# A nanobody against a phage capsid protein, round by round

The target is a phage capsid protein from Enterobacteriaceae, possibly only one domain of it.

Target sequence: MKLHEMKQKRNIIAKDMRALHDKIGDTPWTDEQRTQWNAAKSELDALDERIAREEELRRQDQDYIHENEPEQRQQQNRDPSKPGSTG

Starting nanobody, numbered sequentially along the chain: QVQLVESGGGLVQAGGSLRLSCAASGFTFDFLHRYWYRQAPGKEREWVAAINPSDGDTEYADSVKGRFTISRDNAKNTVYLQMNSLKPEDTAVYYCYVLFARPYWGQGTQVTVSA

Modelled complex:
Amino acid sequence: MKLHEMKQKRNIIAKDMRALHDKIGDTPWTDEQRTQWNAAKSELDALDERIAREEELRRQDQDYIHENEPEQRQQQNRDPSKPGSTG
Amino acid sequence: QVQLVESGGGLVQAGGSLRLSCAASGFTFDFLHRYWYRQAPGKEREWVAAINPSDGDTEYADSVKGRFTISRDNAKNTVYLQMNSLKPEDTAVYYCYVLFARPYWGQGTQVTVSA
């Protein structure tokens, strides 16, 4: 799964968690609501861990490329096939 | 009892269109996003699209943006996937999904796109 798409899924889950929270308001939580929250949180955390790992690996790959290549000219710092890679 | 039932799959030539349906019942939260996933032979199941039936908020995977449209009919508690400009790589079993206390998947509907 692409990093961008993992972030889209993560944001959808977060929206549903916000919607659940807002629906409950100040009322006591039911078992069904608590179970829903816990399931959504588990999915959110799993995606956040995958996202963080993918970002870490991309950072390591970028550092490896810089350290193992002769100094490249600035115009090659951006690969047109990898949008957003300058972040 | 949560039930998700997909329908509308079939064989279609490349460039063609199909509309999938997912009829849902048995869950009480109307604000939960409904999802379409697909799984091609030998591949992991991949996300395709999602919709929040209460406000119509939609999201799409990059591979289907501009070709697929997810929609809903709340009176029927049904979500749809309109698939246009179909390609052979869209061939897969398409699944409806919701996270309501735990994952629920439909049985799937086969879409086959011939060259």

The structures and the verdicts on binding are all computed: they reflect predicted interface quality, and no experiment stands behind them.

Round 1. The mutations are T28M + F100L, made on the starting design, which is the first incumbent. Binding to the target after T28M + F100L is predicted to be much reduced, so the incumbent stays. Both positions face the target's Glu32, Thr28 from CDR1 and Phe100 from CDR3. In the incumbent, Thr28 hydrogen-bonds to Glu32 and Phe100 lies against the same residue. In the variant, Met28 only grazes Glu32, while Leu100 loses it and just reaches the target's Gln36. Elsewhere, binder Leu32 lets go of Gln36, His33 no longer packs against Lys15, and the backbone of Tyr60 drops its hydrogen bond to Gln8. A likely factor is that methionine's side chain cannot replace threonine's hydrogen bond, but the pair doesn't show which mutation costs more.

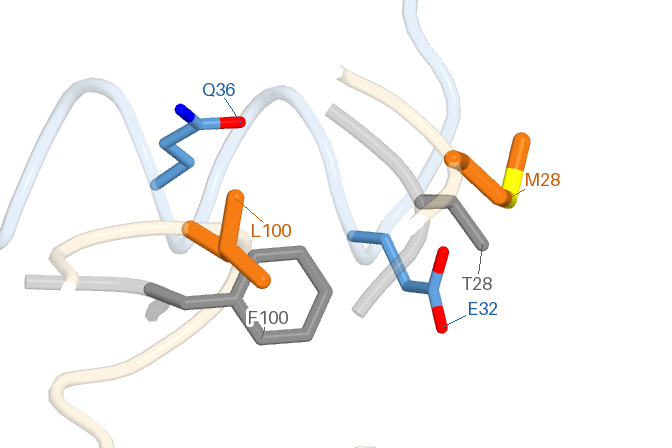
Close-up of T28M and F100L near target residues Glu32 and Gln36, with the old side chains in gray, the new ones in orange and the target's residues in blue. Each close-up shows one of several predicted models, with close polar atoms joined by dashes; a bond that most other predictions lack is treated as absent in the text.

Round 2. The mutations are T28M + F31M, both in CDR1. The interaction between the target and the T28M + F31M variant is predicted to suffer badly, and the incumbent is kept. Before the change, Thr28 hydrogen-bonds to the target's Glu32, and Phe31 rests on Ala19, Leu20 and the Lys23 side chain. The model cannot place the variant reliably, so there are no new contacts to read. Swapping a flat aromatic ring for a flexible methionine may weaken the grip on that patch, though T28M is present too and the loss can't be divided between them.

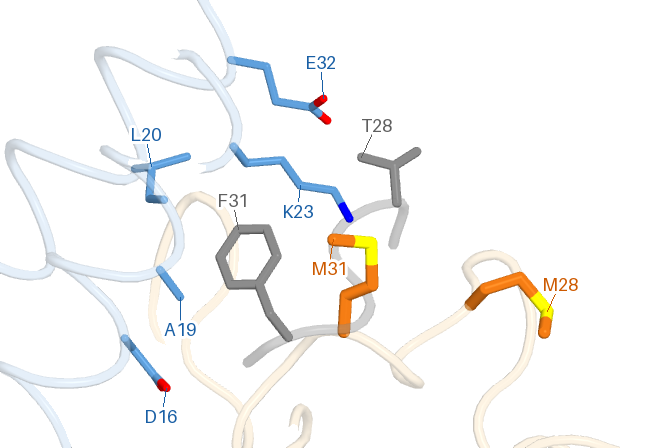
Close-up of T28M and F31M, with the variant laid onto the earlier design's pose, beside target residues Asp16, Ala19, Leu20, Lys23 and Glu32.

Round 3. The mutation is Y97R, in CDR3. The Y97R substitution is predicted to reduce affinity for the target, and the incumbent stands. Tyr97 merely brushes the target's Glu43, whereas Arg97 forms a salt bridge with it. The binder also settles differently. Tyr35 gains a hydrogen bond to Asp16, Tyr37 now lies against Lys9, and Phe100 reaches Leu20. In exchange, Thr28 loses its hydrogen bond to Glu32, and Phe29 leaves Glu32 and Gln33. Opposite charges do attract here, but the new salt bridge probably doesn't repay what the shift costs at CDR1.

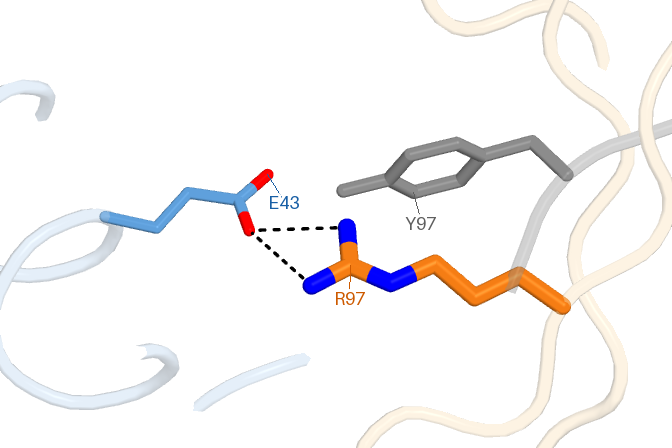
Close-up of Y97R beside target residue Glu43.

Round 4. The mutations are Y97R + L99K, both in CDR3. In the Y97R + L99K variant, the binder's hold on the target is predicted to be far weaker, so the incumbent is unchanged. Leu99 has a substantial role before the change: its side chain covers the target's Ala39, Ala40 and part of Glu43, and its backbone hydrogen-bonds to Gln36. The variant has no dependable predicted pose, so whether Lys99 or Arg97 finds a partner is unknown. Placing a charged lysine where leucine met two alanines plausibly hurts, but Y97R already lost without it, and the pair gives no clean measure of L99K.

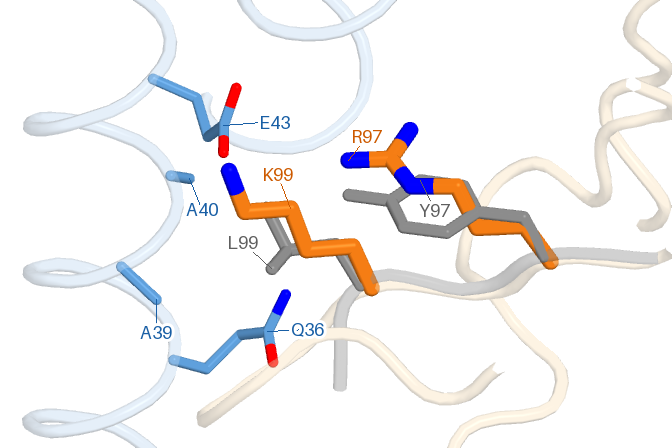
Close-up of Y97R and L99K, with the variant laid onto the earlier design's pose, beside target residues Gln36, Ala39, Ala40 and Glu43.

Round 5. The mutation is L32F, in CDR1. What L32F produces, where the target is concerned, is weaker predicted binding, and the incumbent remains. The local picture looks favorable: Leu32 touches the target's Asp16 and Gln36, and the larger Phe32 keeps both while adding Leu20 and Ala40. The losses lie elsewhere. Thr28 gives up its hydrogen bond to Glu32, His33 its packing on Lys15, and the backbone of Ala101 its hydrogen bond to Gln36. Perhaps the bulkier ring gains its contacts at the expense of its neighbors.

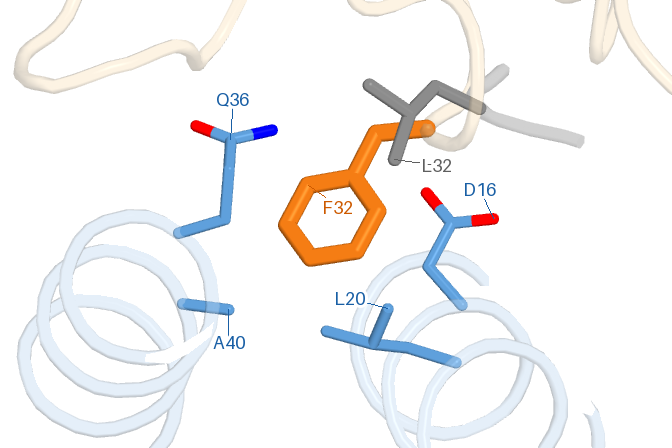
Close-up of L32F beside target residues Asp16, Leu20, Gln36 and Ala40.

Round 6. The mutations are D57R + E59H, both in CDR2. With D57R + E59H in place, the binder is predicted to underperform the incumbent, which carries on. Asp57 starts out in a salt bridge with the target's Lys15, and Glu59 hydrogen-bonds to Gln8 while also packing against Ile12. Arg57 puts a second positive charge near Lys15. His59 keeps Ile12 but loses Gln8, and the backbone of Tyr60 loses its own hydrogen bond to Gln8. Turning attraction into repulsion at Lys15 is a reasonable suspect, although the two mutations were not separated.

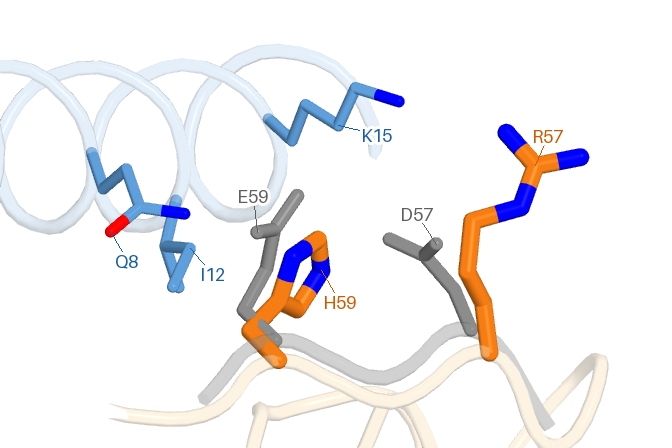
Close-up of D57R and E59H beside target residues Gln8, Ile12 and Lys15.

Round 7. The mutations are H33W in CDR1 and A101P in CDR3. Binding to the target after H33W + A101P is predicted to fall a long way, and the incumbent holds. His33 is well used at the start: it packs against the target's Ile12, Lys15 and Asp16, and both its side chain and its backbone hydrogen-bond to Asp16. Ala101 sits on Thr35, with a backbone hydrogen bond to Gln36. No credible pose comes back for the variant, so the fate of these contacts can't be read. Tryptophan's extra bulk and proline's stiff backbone could each disturb such a close fit; the round doesn't say which does.

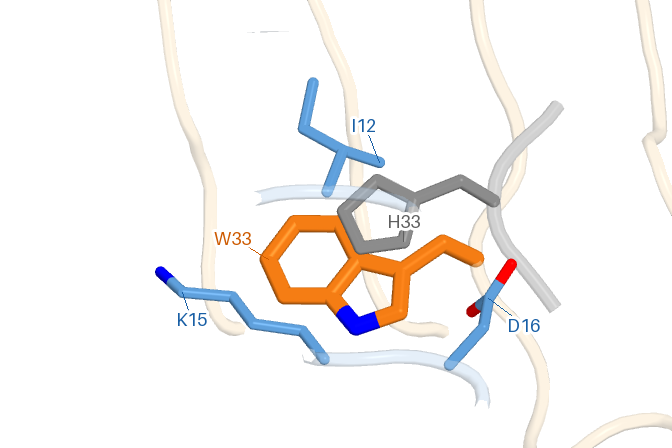
Close-up of H33W beside target residues Ile12, Lys15 and Asp16.

Round 8. The mutation is A50S, in CDR2. The interaction between the target and the A50S variant is predicted to suffer severely, leaving the incumbent in place. Ala50 has only a marginal contact with the target's Ile12, and the model offers no reliable position for Ser50. Serine is more polar than alanine, which may suit a spot beside isoleucine less well. That is a thin explanation for so large a predicted loss from so small a change, and the contacts don't supply a better one.

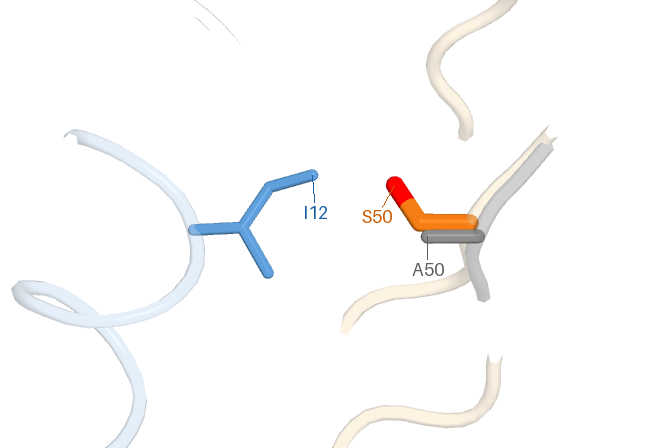
Close-up of A50S, with the variant laid onto the earlier design's pose, beside target residue Ile12.

Round 9. The mutation is L32D, at the CDR1 position already tried as phenylalanine. The L32D substitution is predicted to reduce affinity for the target greatly, and the incumbent stays. Leu32 packs against the target's Asp16 and Gln36. With aspartate there, the predicted pose can't be trusted, so the new contacts are unknown. The simplest inference is electrostatic: a negative charge is being placed next to the target's own Asp16, and the two should repel.

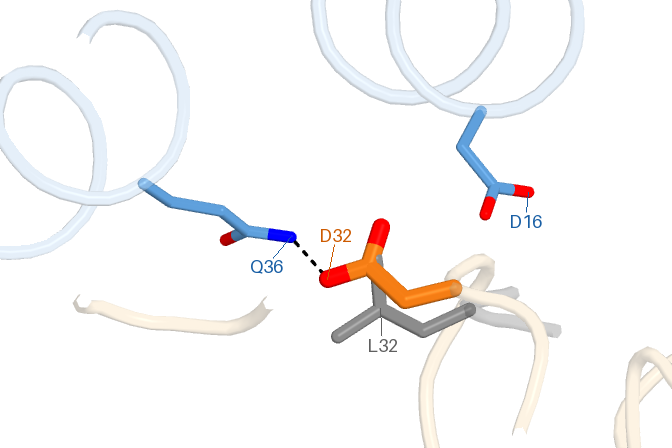
Close-up of L32D beside target residues Asp16 and Gln36.

Round 10. The mutations are Y35L in CDR1 and E59D in CDR2. In the Y35L + E59D variant, the binder's hold on the target is predicted to be weaker, and the incumbent is retained. Leu35 still covers the target's Ile12, as Tyr35 did. Asp59 does less than Glu59: the hydrogen bond to Gln8 and the packing on Ile12 give way to a faint touch on Gln8. Tyr37 also loses its hydrogen bond to Lys9, and the Tyr60 backbone its bond to Gln8. Aspartate's shorter side chain probably explains the poorer reach at position 59, but the overall loss belongs to the pair.

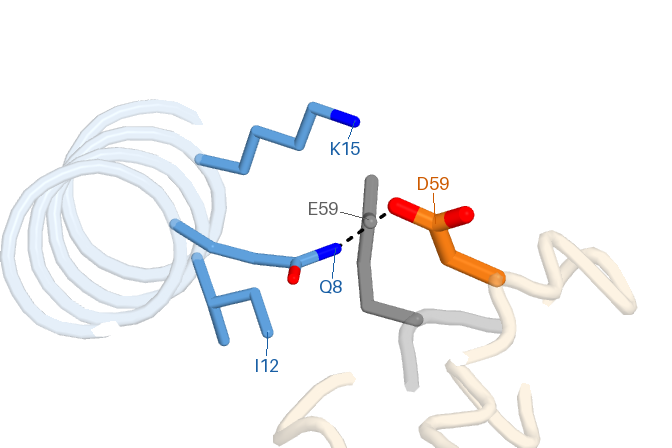
Close-up of E59D beside target residues Gln8, Ile12 and Lys15.

Round 11. The mutations are L32F in CDR1 and A101L in CDR3. What L32F + A101L produces, where the target is concerned, is tighter predicted binding, and this variant becomes the new incumbent. Phe32 makes the same contacts as it did alone in round 5, touching the target's Asp16, Leu20, Gln36 and Ala40. Leu101 keeps Ala101's packing on Thr35 and its backbone hydrogen bond to Gln36, and its larger side chain adds Glu32 and Gln36. Trp47 also reaches Ile12. The cost is at CDR1, where Thr28 and Phe29 let go of Glu32 and Phe29 leaves Gln33. Because L32F alone was predicted to lose, A101L appears to make the difference in its company, perhaps through its added nonpolar bulk. A101L by itself is untested.

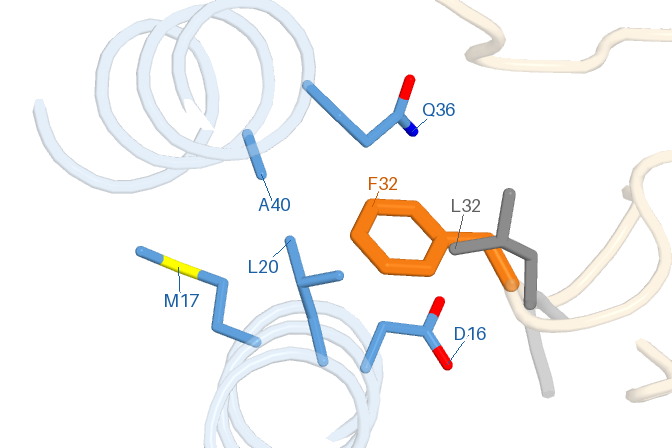
Close-up of L32F beside target residues Asp16, Met17, Leu20, Gln36 and Ala40.

Round 12. The mutation is D57Q, in CDR2, now on the round 11 design. With D57Q in place, the binder is predicted to match the incumbent, which is not replaced. Asp57 forms a salt bridge with the target's Lys15, and the uncharged Gln57 has no lasting contact with the target at all. Other changes run both ways. Glu59 gains a hydrogen bond to Gln8, Asp62 gains a salt bridge with Lys2, and Glu46 moves out of its unfavorable closeness to Glu5; Phe32 loses Ala40 and Trp47 loses Ile12. These shifts may roughly offset the lost charge pair.

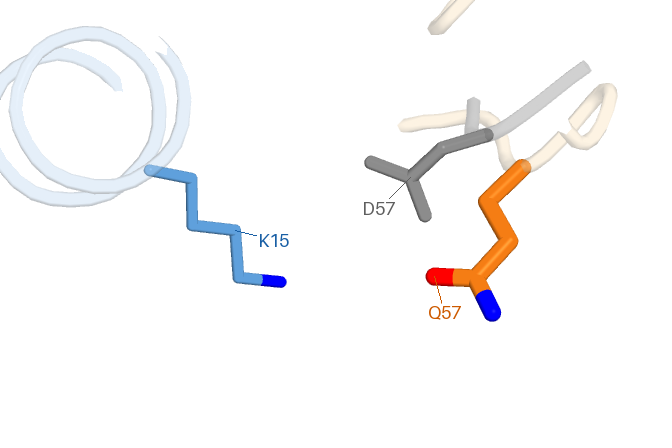
Close-up of D57Q beside target residue Lys15.

Round 13. The mutation is Y35W, in CDR1. Binding to the target after Y35W is predicted to improve, and the variant takes over as incumbent. Tyr35 packs against the target's Ile12; Trp35 does the same and also covers part of Lys9. Its neighbor at the interface, Trp47 in the framework, picks up packing on Met1 and Lys9 and a side-chain hydrogen bond to the backbone of Glu5. The broader aromatic surface of tryptophan probably helps here, filling more of the space over Ile12 and the carbon chain of Lys9.

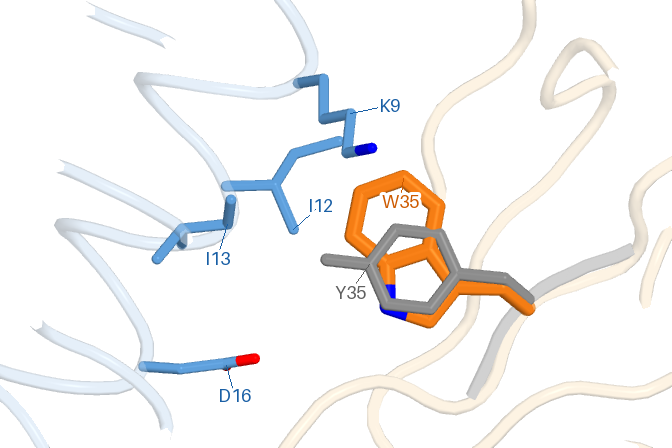
Close-up of Y35W beside target residues Lys9, Ile12, Ile13 and Asp16.

Round 14. The mutation is E59L, in CDR2. The interaction between the target and the E59L variant is predicted to suffer, so the round 13 design remains the incumbent. In that design, Glu59 packs against the target's Ile12 and forms a salt bridge with Lys15. Leu59 stays on Ile12 and adds Gln8, but it has no charge to offer Lys15. Phe29 gains Leu20, Glu32 and Gln33, while Phe32 loses Ala40 and Trp47 loses Gln8. Glu46 also moves away from Glu5, which should help if anything. The missing charge pair is the likeliest reason for the decline.

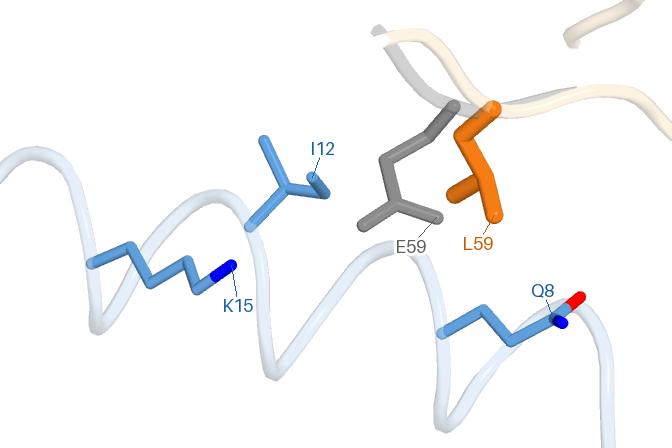
Close-up of E59L beside target residues Gln8, Ile12 and Lys15.

Round 15. The mutation is H33S, in CDR1. The H33S substitution is predicted to reduce affinity for the target severely, and the incumbent stays. Ser33 preserves both hydrogen bonds to the target's Asp16, one from the side chain and one from the backbone. What disappears is the packing of the histidine ring on Ile12 and Asp16. Farther away, Tyr37 loses its hydrogen bond to Lys9, and Glu44 loses both its hydrogen bond to the Met1 backbone and its salt bridge with Arg50. Trp35 gains Ile13 and Glu59 gains Gln8. Serine is probably too small to fill the space histidine occupies, so the polar contacts alone don't suffice.

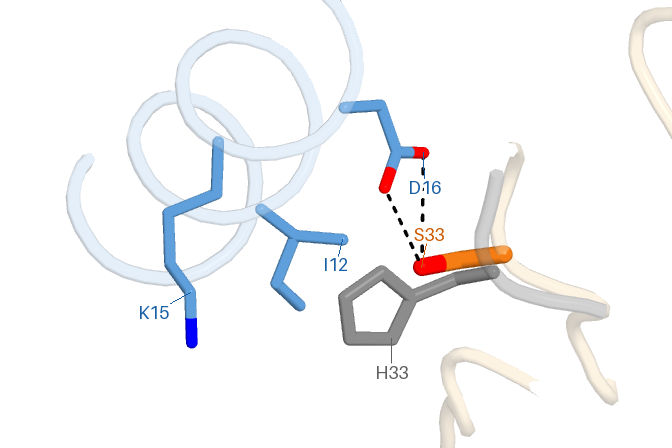
Close-up of H33S beside target residues Ile12, Lys15 and Asp16.

Round 16. The mutation is L101P, in CDR3. In the L101P variant, the binder's hold on the target is predicted to be much weaker, and the incumbent is kept. Leu101 packs against the target's Glu32, Thr35 and Gln36 and has a backbone hydrogen bond to Gln36. Pro101 keeps only a slight touch on Gln36. The whole pose moves: Phe29 and Phe32 both leave Gln36, and Phe32 leaves Ala40 as well. New contacts from Trp35 to Ile13, Trp47 to Glu5 and Glu59 to Gln8 don't rescue the prediction. Proline's rigid backbone is a plausible cause, since it may not let the loop sit as leucine does.

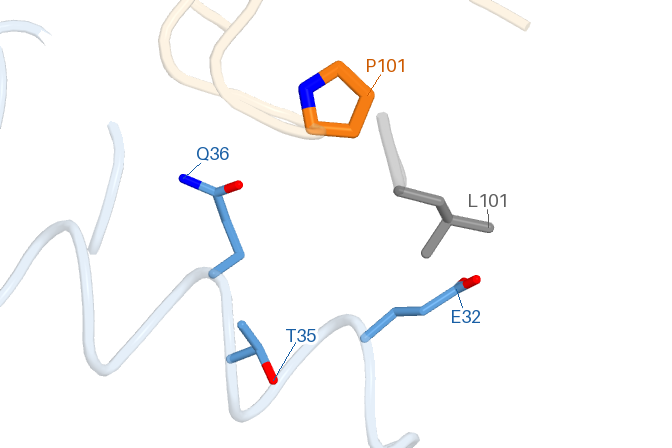
Close-up of L101P beside target residues Glu32, Thr35 and Gln36.

Round 17. The mutations are Y97R + F100S, both in CDR3. What Y97R + F100S produces, where the target is concerned, is far weaker predicted binding, and the incumbent stands. Tyr97 now begins with a hydrogen bond to the target's Glu43. Arg97 replaces it with a salt bridge but also comes close to Lys9, another positive charge. Phe100 only skims Gln36 in this incumbent, and Ser100 is equally marginal, near Gln36 and Ala39. Leu99 gains Ile13, and Glu46 moves off Glu5, but Phe32 loses Ala40 and Trp47 loses its hydrogen bond to the Glu5 backbone. Repulsion from Lys9 may contribute; this pair alone can't assign the loss.

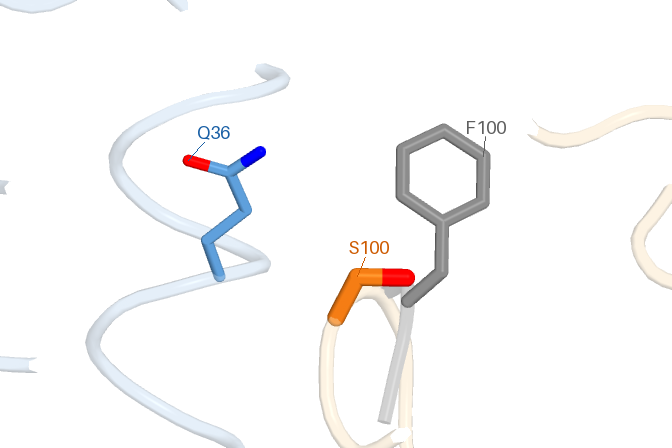
Close-up of F100S beside target residue Gln36.

Round 18. The mutations are F29Y in CDR1 and N52K in CDR2. With F29Y + N52K in place, the binder is predicted to match the incumbent, which therefore stays. Phe29 packs against the target's Gln36, and Tyr29 does too. Asn52 makes only a passing contact with Asp16, and Lys52 adds an equally light one with Ala19. Tyrosine preserves the aromatic ring, which probably explains why position 29 behaves much as before. The lysine, despite lying near an aspartate, forms no salt bridge in the model.

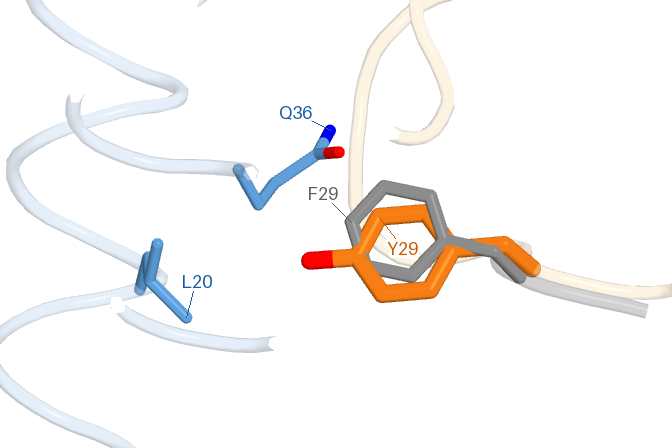
Close-up of F29Y beside target residues Leu20 and Gln36.

Round 19. The mutation is Y97R, now alone on the round 13 design. Binding to the target after Y97R is predicted to be strongly reduced, and the incumbent is not displaced. Arg97 trades tyrosine's hydrogen bond to the target's Glu43 for a salt bridge. Trp35 gains Ile13, Glu59 gains a hydrogen bond to Gln8, and Asp62 gains a salt bridge with Lys2. Against that, Phe29 loses Gln36, Phe32 loses Ala40, and Glu44 loses its hydrogen bond to the Met1 backbone. As in round 3, the local charge match probably comes at the expense of contacts elsewhere. It also shows that the loss in round 17 doesn't require F100S.

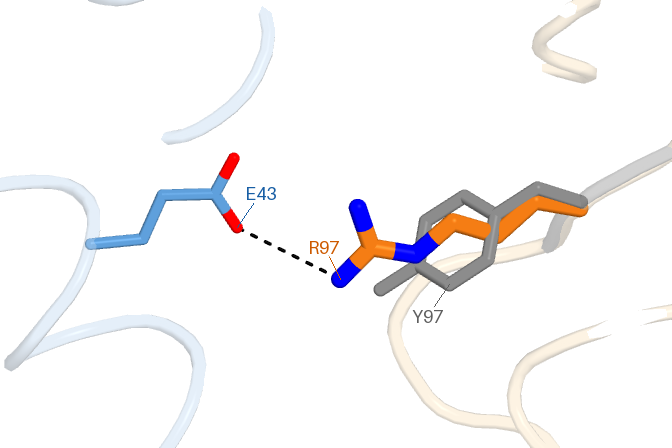
Close-up of Y97R, with the old binder laid onto the new pose, beside target residue Glu43.

The overall best is the round 13 design, which carries L32F, A101L and Y35W and is predicted to bind far better than the starting nanobody.

Final sequence: QVQLVESGGGLVQAGGSLRLSCAASGFTFDFFHRWWYRQAPGKEREWVAAINPSDGDTEYADSVKGRFTISRDNAKNTVYLQMNSLKPEDTAVYYCYVLFLRPYWGQGTQVTVSA

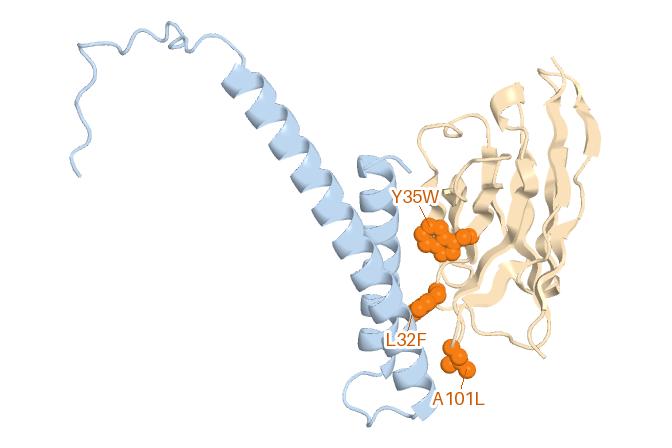
The whole final complex, with the target in pale blue, the binder in pale orange and the side chains that differ from the start as orange spheres.

What this target wants, as far as the predictions go, is a binder that lays nonpolar and aromatic side chains along its helices and places charge sparingly. At position 35, they favor a broad aromatic: tryptophan over tyrosine, against Ile12 and Lys9. Positions 32 and 101 are best treated together. Phenylalanine at 32 is favored with leucine at 101 but not with the original alanine, and aspartate at 32, close to the target's Asp16, is best avoided. Proline at 101 loses on its own and also in a pair.

Position 33 favors histidine, which both fills space and hydrogen-bonds to Asp16; serine keeps the hydrogen bonds and still loses. Position 59 favors glutamate, which can reach Gln8 or Lys15. Leucine is worse there, and aspartate and histidine appear only in losing pairs. Position 57 is more forgiving: losing its negative charge costs little, though a positive one near Lys15 looks risky on the evidence of a pair.

In CDR3, tyrosine at 97 is favored over arginine every time, even though arginine finds Glu43. Leucine at 99 suits Ala39 and Ala40, and lysine there has been tried only alongside Y97R. Position 29 seems content with either phenylalanine or tyrosine. Alanine at 50 is best left alone, for reasons the contacts don't reveal. Thr28 and Phe31 also look worth keeping, more tentatively, since their replacements were never tested singly. The broader lesson is to judge a mutation by the whole interface: here, a new contact at the mutated residue often comes with larger predicted losses elsewhere.